Target, the enamine deaminase RidA from an alphaproteobacterium: MIEHLTFSDGPKRVGPFSHAVKSDTYLFVTGQMPTLENEPSKLVSNDIRDQTHQVIKNLSTVLKKSNVPWENIIFVRIYLVNFQDFDIVNKIYETYFSKDKLPARTCIGVTGLAVGASIEIDLIAKT
Starting binder, a nanobody (VHH): QVQLQESGGGLVAAGGSLRLSCAASGNTDKIFVTGWYRQAPGKERELVASINFVDKTNYADSVKGRFTISRDNAKNTVYLAMASLKPEDTAVYYCAALTLSSPPSLTVFTEEDAYWGQGTQVTVSS

Structure prediction before any mutation:
């Protein structure tokens, strides 16, 4: 069974996508920008540290509304416009996970992200 | 922009329990991590416990198994349940919250970038 999840009070969607898609026991969460929840074209700031916290906050909102615990994340993809941000992003990222429950992960550099963001993250979780 | 108010401190006998509360007001939706620090006379301020918005917790080794940090989002309040108290736990306990700084702050999360409460005294008698 495939369920397309959209929420009226989650991070505002500005394009042709769901907040998440549930397929059997997996939840696929749409890539989040570091935008303010009610202002989808406004970055929290130009600071990569702030953007990393905010994108994780936006992901956590979608997981909560999907009734999926944060601990059930199994795979994370991180997209960086400036790969020199890798170490700073990792330092912040690791504060959100237990050392014994780290998800699988891909982190890559890209030429650009929507809204002029420096970071985007998507994830897959087990329901 | 964020105000923190601590409560629950006091005098308690060794082996006893206390529960500290840290109520947050203001721009609380910007808080990413809340923690408890303590400072004994003549010592450096040290982290005791912290909790972030996905409920990941951290504890100092000296308090693991005895202290529990928790959050009530409806009340914007973070608690520190302190059990099996020892005289060496005597200190002023401070609540601190890390938030996004004003642009263009390039926040490295340090104690100096946090909002602090006024502190609450915990005294453990032998």
């Amino acid at each position: 069974m495939i369920e397309h999840l959209t929420f009226s009070d989650g991070p505002k969607r500005v394009g042709p996508f769901s907040h998440a898609v549930k397929s059997d026991t997996y939840l696929f969460v749409t890539g989040q920008m570091p935008t303010l929840e009610n202002e989808p074209s406004k970055l929290v700031s130009n600071d990569i540290r702030d953007q990393t916290h905010q994108v994780i906050k936006n992901l956590s909102t979608v997981l909560k509304k999907s009734n999926v615990p944060w601990e059930n994340i199994i795979f994370v993809r991180i997209y960086l416009v400036n790969f020199q941000d890798f170490d700073i992003v990792n330092k912040i990222y690791e504060t959100y996970f237990s050392k014994d429950k780290l998800p699988a992960r891909t982190c890559i550099g890209v030429t650009g992200l929507a809204v002029g963001a420096s970071i985007e993250i998507d994830l897959i979780a087990k329901t | 922009q964020v105000q923190l108010q601590e409560s629950g401190g006091g005098l308690v006998a060794a082996g006893g329990s206390l529960r500290l509360s840290c109520a947050a007001s203001g721009n609380t939706d910007k808080i990413f991590v809340t923690g408890w620090y303590r400072q004994a006379p003549g010592k450096e301020r040290e982290l005791v416990a912290s909790i972030n918005f996905v409920d990941k917790t951290n504890y100092a080794d000296s308090v693991k198994g005895r202290f529990t940090i928790s959050r009530d989002n409806a009340k914007n309040t973070v608690y520190l349940a302190m059990a099996s108290l020892k005289p060496e736990d005597t200190a002023v306990y401070y609540c601190a919250a890390l938030t996004l700084s004003s642009p263009p702050s390039l926040t490295v999360f340090t104690e100096e970038d946090a909002y602090w409460g006024q502190g609450t005294q915990v005294t453990v008698s032998s």

Proteins of the RidA family hydrolyse reactive enamine and imine intermediates, releasing ammonia. Residues in both chains are numbered sequentially along the sequences shown, not by an antibody scheme. Nothing here was measured: the structures and the verdicts on binding were all computed.

The site on the target combines helical residues with a short loop. One helical stretch supplies R49, D50, H53, Q54, I56, K57, S60 and K64, with W70 further on; another supplies K91, I92, E94, T95 and Y96. Loop residues V44, F97 and S98 complete the surface. It is a mixed patch, with greasy and aromatic ground around I56, W70, Y96 and F97, and polar or charged groups around D50, Q54 and K57.

In the starting model, the binder met this surface mainly through CDR1 and CDR2. In CDR1, the backbone of D29 hydrogen-bonded to target K57, and F32 lay against H53. In CDR2, the N52 side chain hydrogen-bonded to the backbone of T95 and touched Y96. F53 sat among I56, K57, S60 and Y96, V54 rested against W70 and Y96, and K56 ran along T95, Y96 and F97. Each mutant below was built on the running best and compared with it.

The first mutant carried F109Q, in CDR3. When this substitution was applied, contact with the target was predicted to persist essentially unchanged, and the starting design remained the running best. F109 had made no steady contact with the target, and Q109 came only marginally near R49, D50 and H53. F53 also lost its contact with S60. Contacts this faint probably added little.

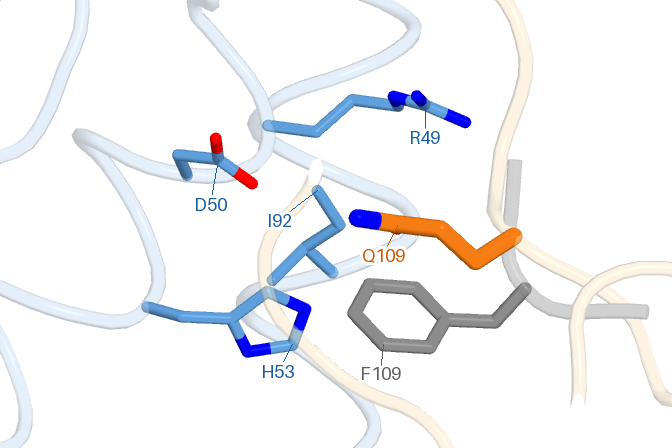
Close-up of F109Q, with the old side chain in gray, the new one in orange and target residues R49, D50, H53 and I92 in blue. The close-ups each come from a single predicted structure, whose polar contacts are dashed; a bond that most other predictions lack is treated as absent in the text.

The next mutant placed a positive charge at the same position, F109R. Once it was introduced, the binder was predicted to be neither appreciably tighter nor weaker, and the running best stayed as it was. Like F109, R109 found no lasting partner on the target. Elsewhere, L100 gained contact with Q54 while K56 lost contact with T95, shifts that may have offset each other.

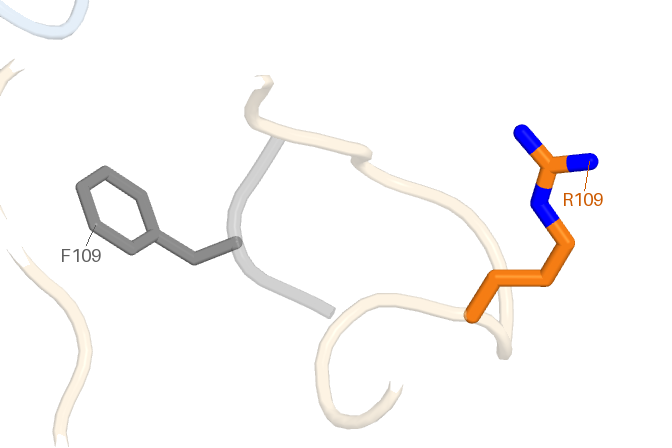
Close-up of F109R, with the old binder laid onto the new pose and no target residue close enough to be drawn.

Attention moved to CDR2 with V54F. With this substitution present, the binder's hold on the target was predicted to loosen greatly, so V54 was kept. V54 had been in contact with W70 and Y96; for F54 the model gave no reliable placement, so its contacts cannot be read. Phenylalanine is considerably larger than valine, and the space beside W70 and Y96 may not have accommodated it.

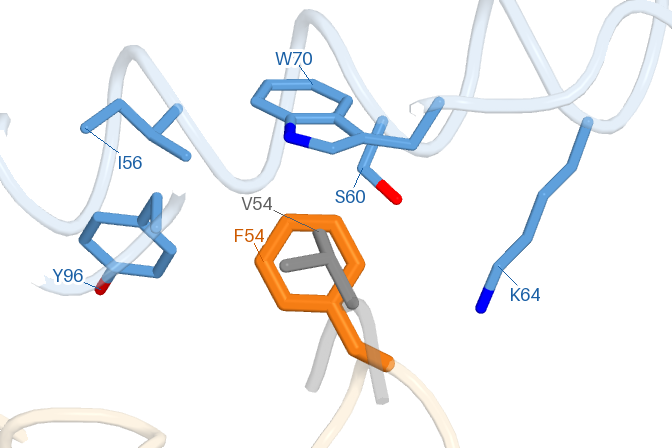
Close-up of V54F, with target residues I56, S60, K64, W70 and Y96 drawn.

Also in CDR2, the next mutant carried K56F. Relative to the running best, it was predicted to weaken the association with the target, and K56 was retained. The lysine had reached along T95, Y96 and F97, whereas the pose with F56 was too uncertain to interpret. Phenylalanine could add aromatic surface but not lysine's positive charge or hydrogen-bonding capacity, which may explain the loss.

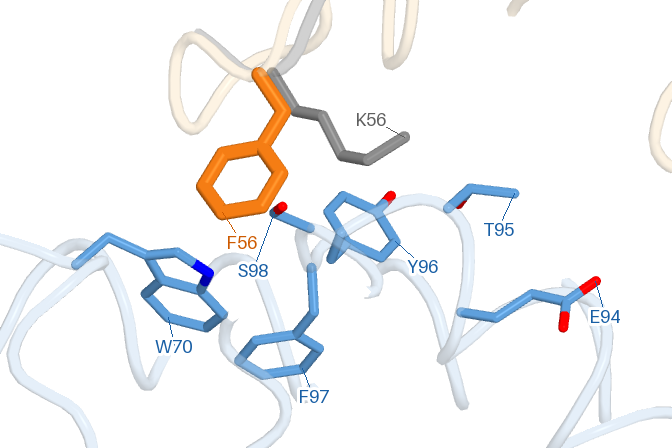
Close-up of K56F, with target residues W70, E94, T95, Y96, F97 and S98 drawn.

In CDR3, the following mutant carried L100Y. When this substitution was applied, contact with the target was predicted to strengthen, and Y100 was carried forward in a new running best. L100 had only grazed V44, D50 and Q54. Y100 settled against all three and H53 as well, and formed a hydrogen bond to Q54. The likely reason is that tyrosine combines a broad aromatic ring with a polar hydroxyl, suiting a patch that is itself partly polar.

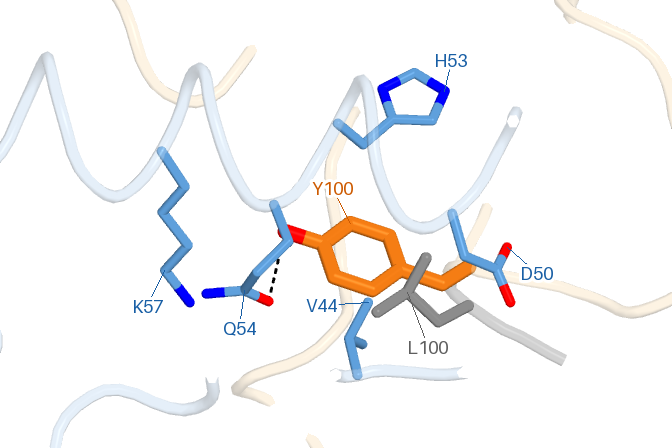
Close-up of L100Y, with target residues V44, D50, H53, Q54 and K57 drawn.

The next mutant returned to CDR2 with F53W. Once it was introduced, the binder was predicted to be far weaker, and the running best kept F53. That phenylalanine lay against I56, K57 and Y96, while its backbone hydrogen-bonded to K64. W53 could not be placed reliably, so the fate of those contacts is unknown. Tryptophan's extra bulk may have been too much for this spot.

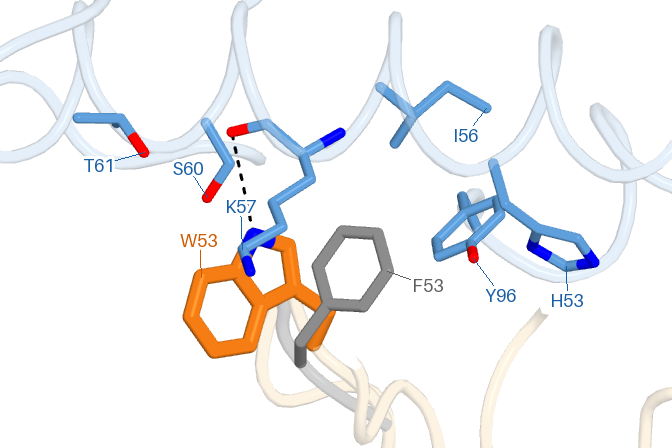
Close-up of F53W, with target residues H53, I56, K57, S60, T61 and Y96 drawn.

In CDR1, the next mutant carried F32H. With this substitution present, the binder's hold on the target was predicted to tighten, and H32 joined Y100 in the running best. The contacts do not explain the gain: both F32 and H32 lay against target H53, with no new partner recorded. Histidine is smaller and more polar than phenylalanine, but nothing in the model ties the improvement to either property.

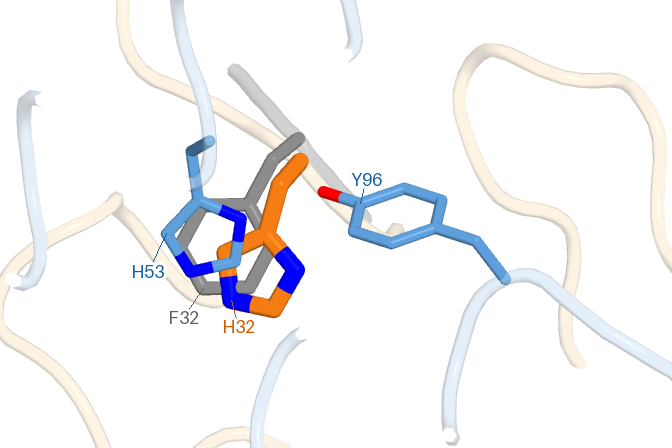
Close-up of F32H, with target residues H53 and Y96 drawn.

A second aromatic was then tried in CDR2, K56W. Relative to the running best, it was predicted to weaken the association with the target severely, and K56 was again retained. K56 had touched Y96 and F97; W56 lay against T95, F97 and S98 instead, giving up Y96. As with phenylalanine, the lost positive charge may matter, since here the replacement still had plenty of contact yet fared badly.

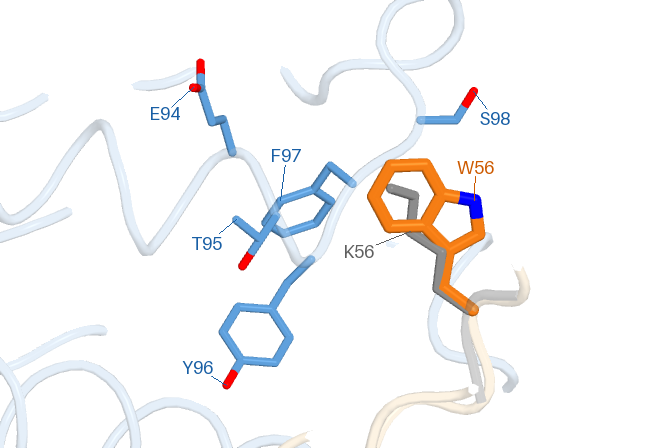
Close-up of K56W, with target residues E94, T95, Y96, F97 and S98 drawn.

Back in CDR3, the next mutant carried Y100W. When this substitution was applied, contact with the target was predicted to weaken, and Y100 stayed. W100 kept D50, H53 and Q54 and added K57, but lost V44 and the hydrogen bond to Q54. H32 meanwhile gained hydrogen bonds to T95 and Y96 and contact with the Y96 side chain. Those additions evidently did not compensate, and the missing Q54 hydrogen bond is a plausible cause.

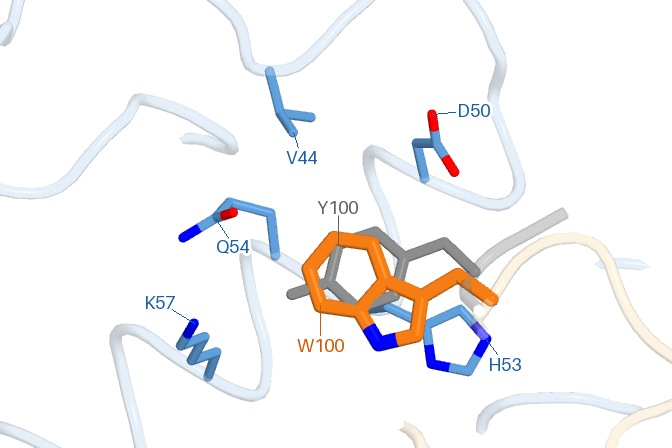
Close-up of Y100W, with target residues V44, D50, H53, Q54 and K57 drawn.

The same position was then stripped of its side chain by Y100G. Once it was introduced, the binder was predicted to be far weaker, and Y100 remained in the running best. G100 came only marginally near R49, D50 and H53, losing the tyrosine's contacts with V44 and Q54 and its hydrogen bond. K30 gained contact with V44, and H32 gained a hydrogen bond to H53, but neither rescued the design. Glycine simply has no side chain with which to fill the gap, the likeliest reason for the drop.

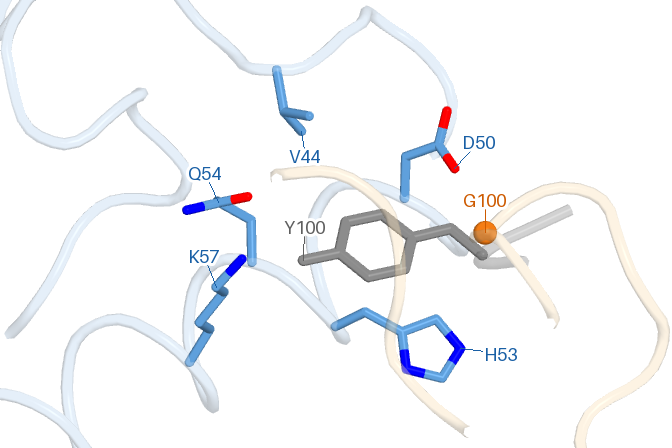
Close-up of Y100G, with target residues V44, D50, H53, Q54 and K57 drawn.

CDR2 was tested again with F53Y. With this substitution present, the binder's hold on the target was predicted to loosen greatly, so F53 was kept. The contacts at stake were those with I56, K57 and Y96, plus the backbone hydrogen bond to K64. No trustworthy pose emerged for Y53. Tyrosine differs from phenylalanine only by a hydroxyl, so added polarity may have been poorly tolerated here.

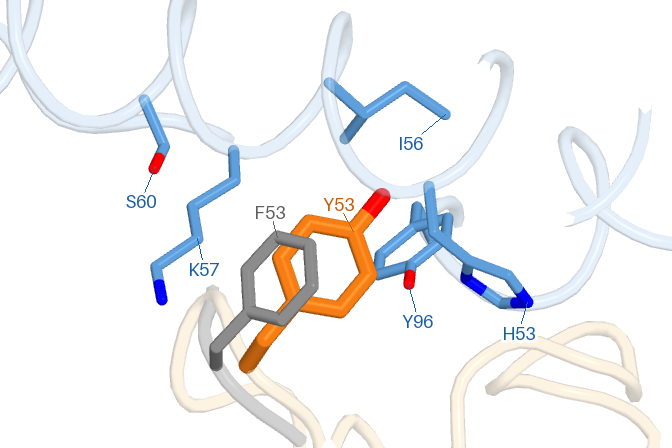
Close-up of F53Y, with the variant laid onto the earlier design's pose and target residues H53, I56, K57, S60 and Y96 drawn.

At the same position, the next mutant carried F53I. Relative to the running best, it was predicted to leave the association with the target essentially unaltered, and F53 stayed in place. I53 preserved contact with I56, K57 and Y96, although its backbone hydrogen bond moved from K64 to S60. Binder D55 also gained a salt bridge with K64. Isoleucine is nonpolar and no larger than phenylalanine, which probably let it occupy the same greasy ground.

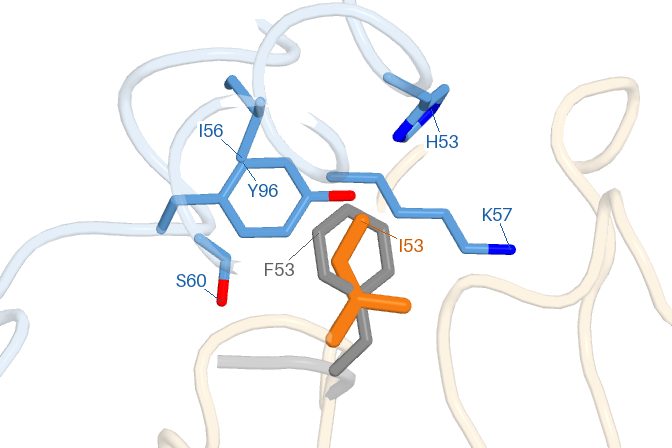
Close-up of F53I, with target residues H53, I56, K57, S60 and Y96 drawn.

In CDR3, the next mutant carried V108R. When this substitution was applied, binding to the target was predicted to strengthen, and R108 was carried forward with Y100 and H32. Neither V108 nor R108 made steady contact with the target, so the interface offers no direct explanation. The arginine adds a positive charge, but no target partner for it was seen.

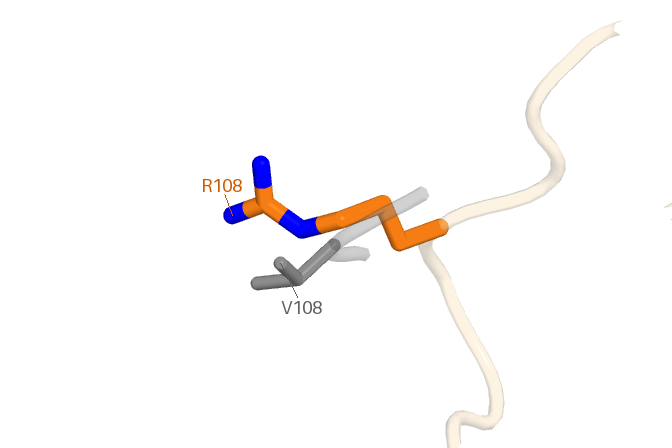
Close-up of V108R, with no target residue close enough to be drawn.

Position 53 was revisited with F53H. Once it was introduced, the binder was predicted to be far weaker, and the running best retained F53. The phenylalanine still held I56, K57 and Y96, with its backbone bonded to K64, whereas H53 of the binder had no dependable pose. Histidine is more polar than phenylalanine, a probable handicap beside I56 and Y96.

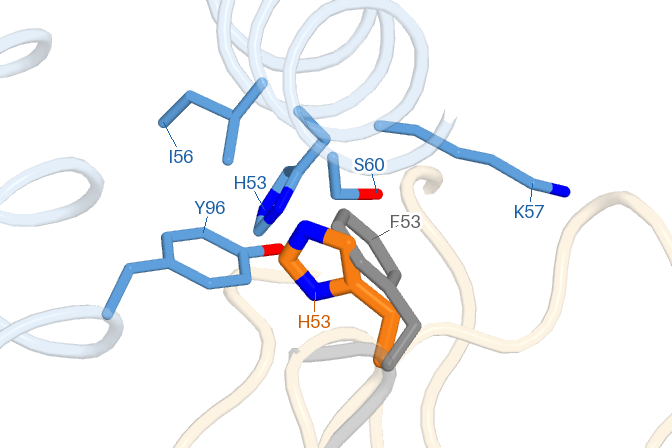
Close-up of F53H, with the variant laid onto the earlier design's pose and target residues H53, I56, K57, S60 and Y96 drawn.

The next mutant carried E111Q, in CDR3. With this substitution present, the binder's hold on the target was predicted to stay about the same, and E111 was kept. Neither side chain made steady contact with the target. Removing a negative charge this far from any partner would be expected to matter little.

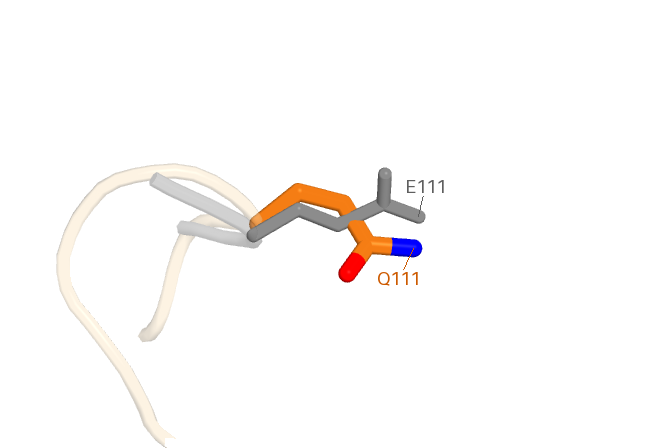
Close-up of E111Q, with no target residue close enough to be drawn.

Elsewhere in CDR3, the next mutant carried P104V. Relative to the running best, it was predicted to weaken the association with the target, and P104 was kept. P104 had rested against K91 and I92; V104 held on to I92 and reached T95 but lost K91. The swap of one neighbor for another was apparently not an even one, though the contacts alone do not show why.

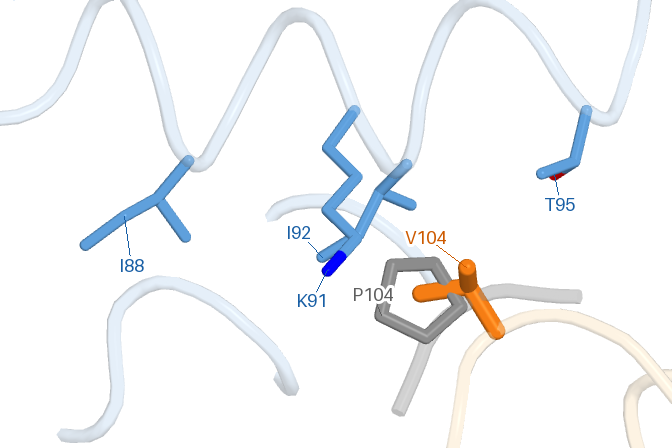
Close-up of P104V, with target residues I88, K91, I92 and T95 drawn.

The overall best was therefore the running best carrying L100Y/F32H/V108R: QVQLQESGGGLVAAGGSLRLSCAASGNTDKIHVTGWYRQAPGKERELVASINFVDKTNYADSVKGRFTISRDNAKNTVYLAMASLKPEDTAVYYCAALTYSSPPSLTRFTEEDAYWGQGTQVTVSS

It was predicted to bind far better than the starting design, and its modelled interface was well defined. Y100 held V44, D50, H53 and Q54, including the hydrogen bond to Q54, and H32 lay against H53. K30 formed a salt bridge with D50, and the D29 backbone still bonded to K57. In CDR2, N52 and K56 hydrogen-bonded to the target's backbone, N52 at T95 and K56 at T95 and F97, while F53 and V54 covered the greasy ground. P104 remained against K91 and I92. One blemish was framework R71, which sat close to K64, a residue of like charge.

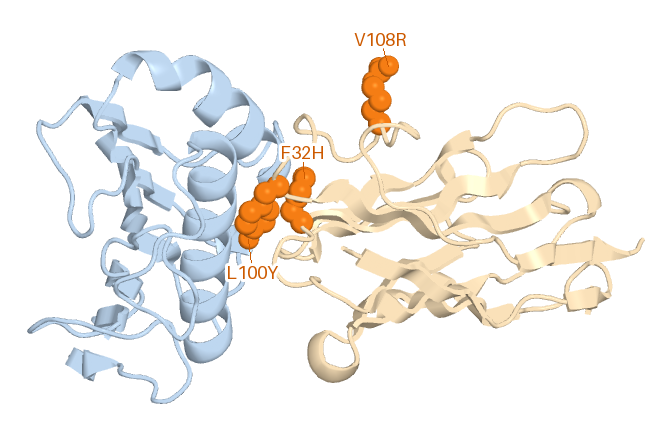
The whole final complex, with the target in pale blue, the binder in pale orange and the side chains that differ from the start shown as orange spheres.

For this target, the predictions favor a binder that matches each part of the mixed surface in kind. Position 100 needs a side chain that is both aromatic and able to hydrogen-bond to Q54: tyrosine outdid leucine, tryptophan and glycine, with glycine the poorest replacement for it. Position 53 needs a nonpolar side chain no larger than phenylalanine against I56, K57 and Y96. Isoleucine served about as well, but tryptophan, tyrosine and histidine were all predicted to cost a great deal.

Position 56 favors lysine beside Y96 and F97, and bulky aromatics are best avoided there. Position 54 favors compact valine against W70 and Y96; phenylalanine was the only alternative tried. Position 104 favors proline over valine near K91 and I92. N52, K30 and the backbone of D29 also appear to support the interface, but none was varied, so their importance is inferred from contacts alone.

Histidine at 32 and arginine at 108 were each predicted to help, for reasons the contacts do not reveal, so they are better treated as observations than as rules. Positions 109 and 111 tolerated the changes tried and seem to offer little leverage. The broader caution is that extra contact did not guarantee better predicted binding: tryptophan at 56 and at 100 both touched the target well, yet both fell short of the residues they replaced.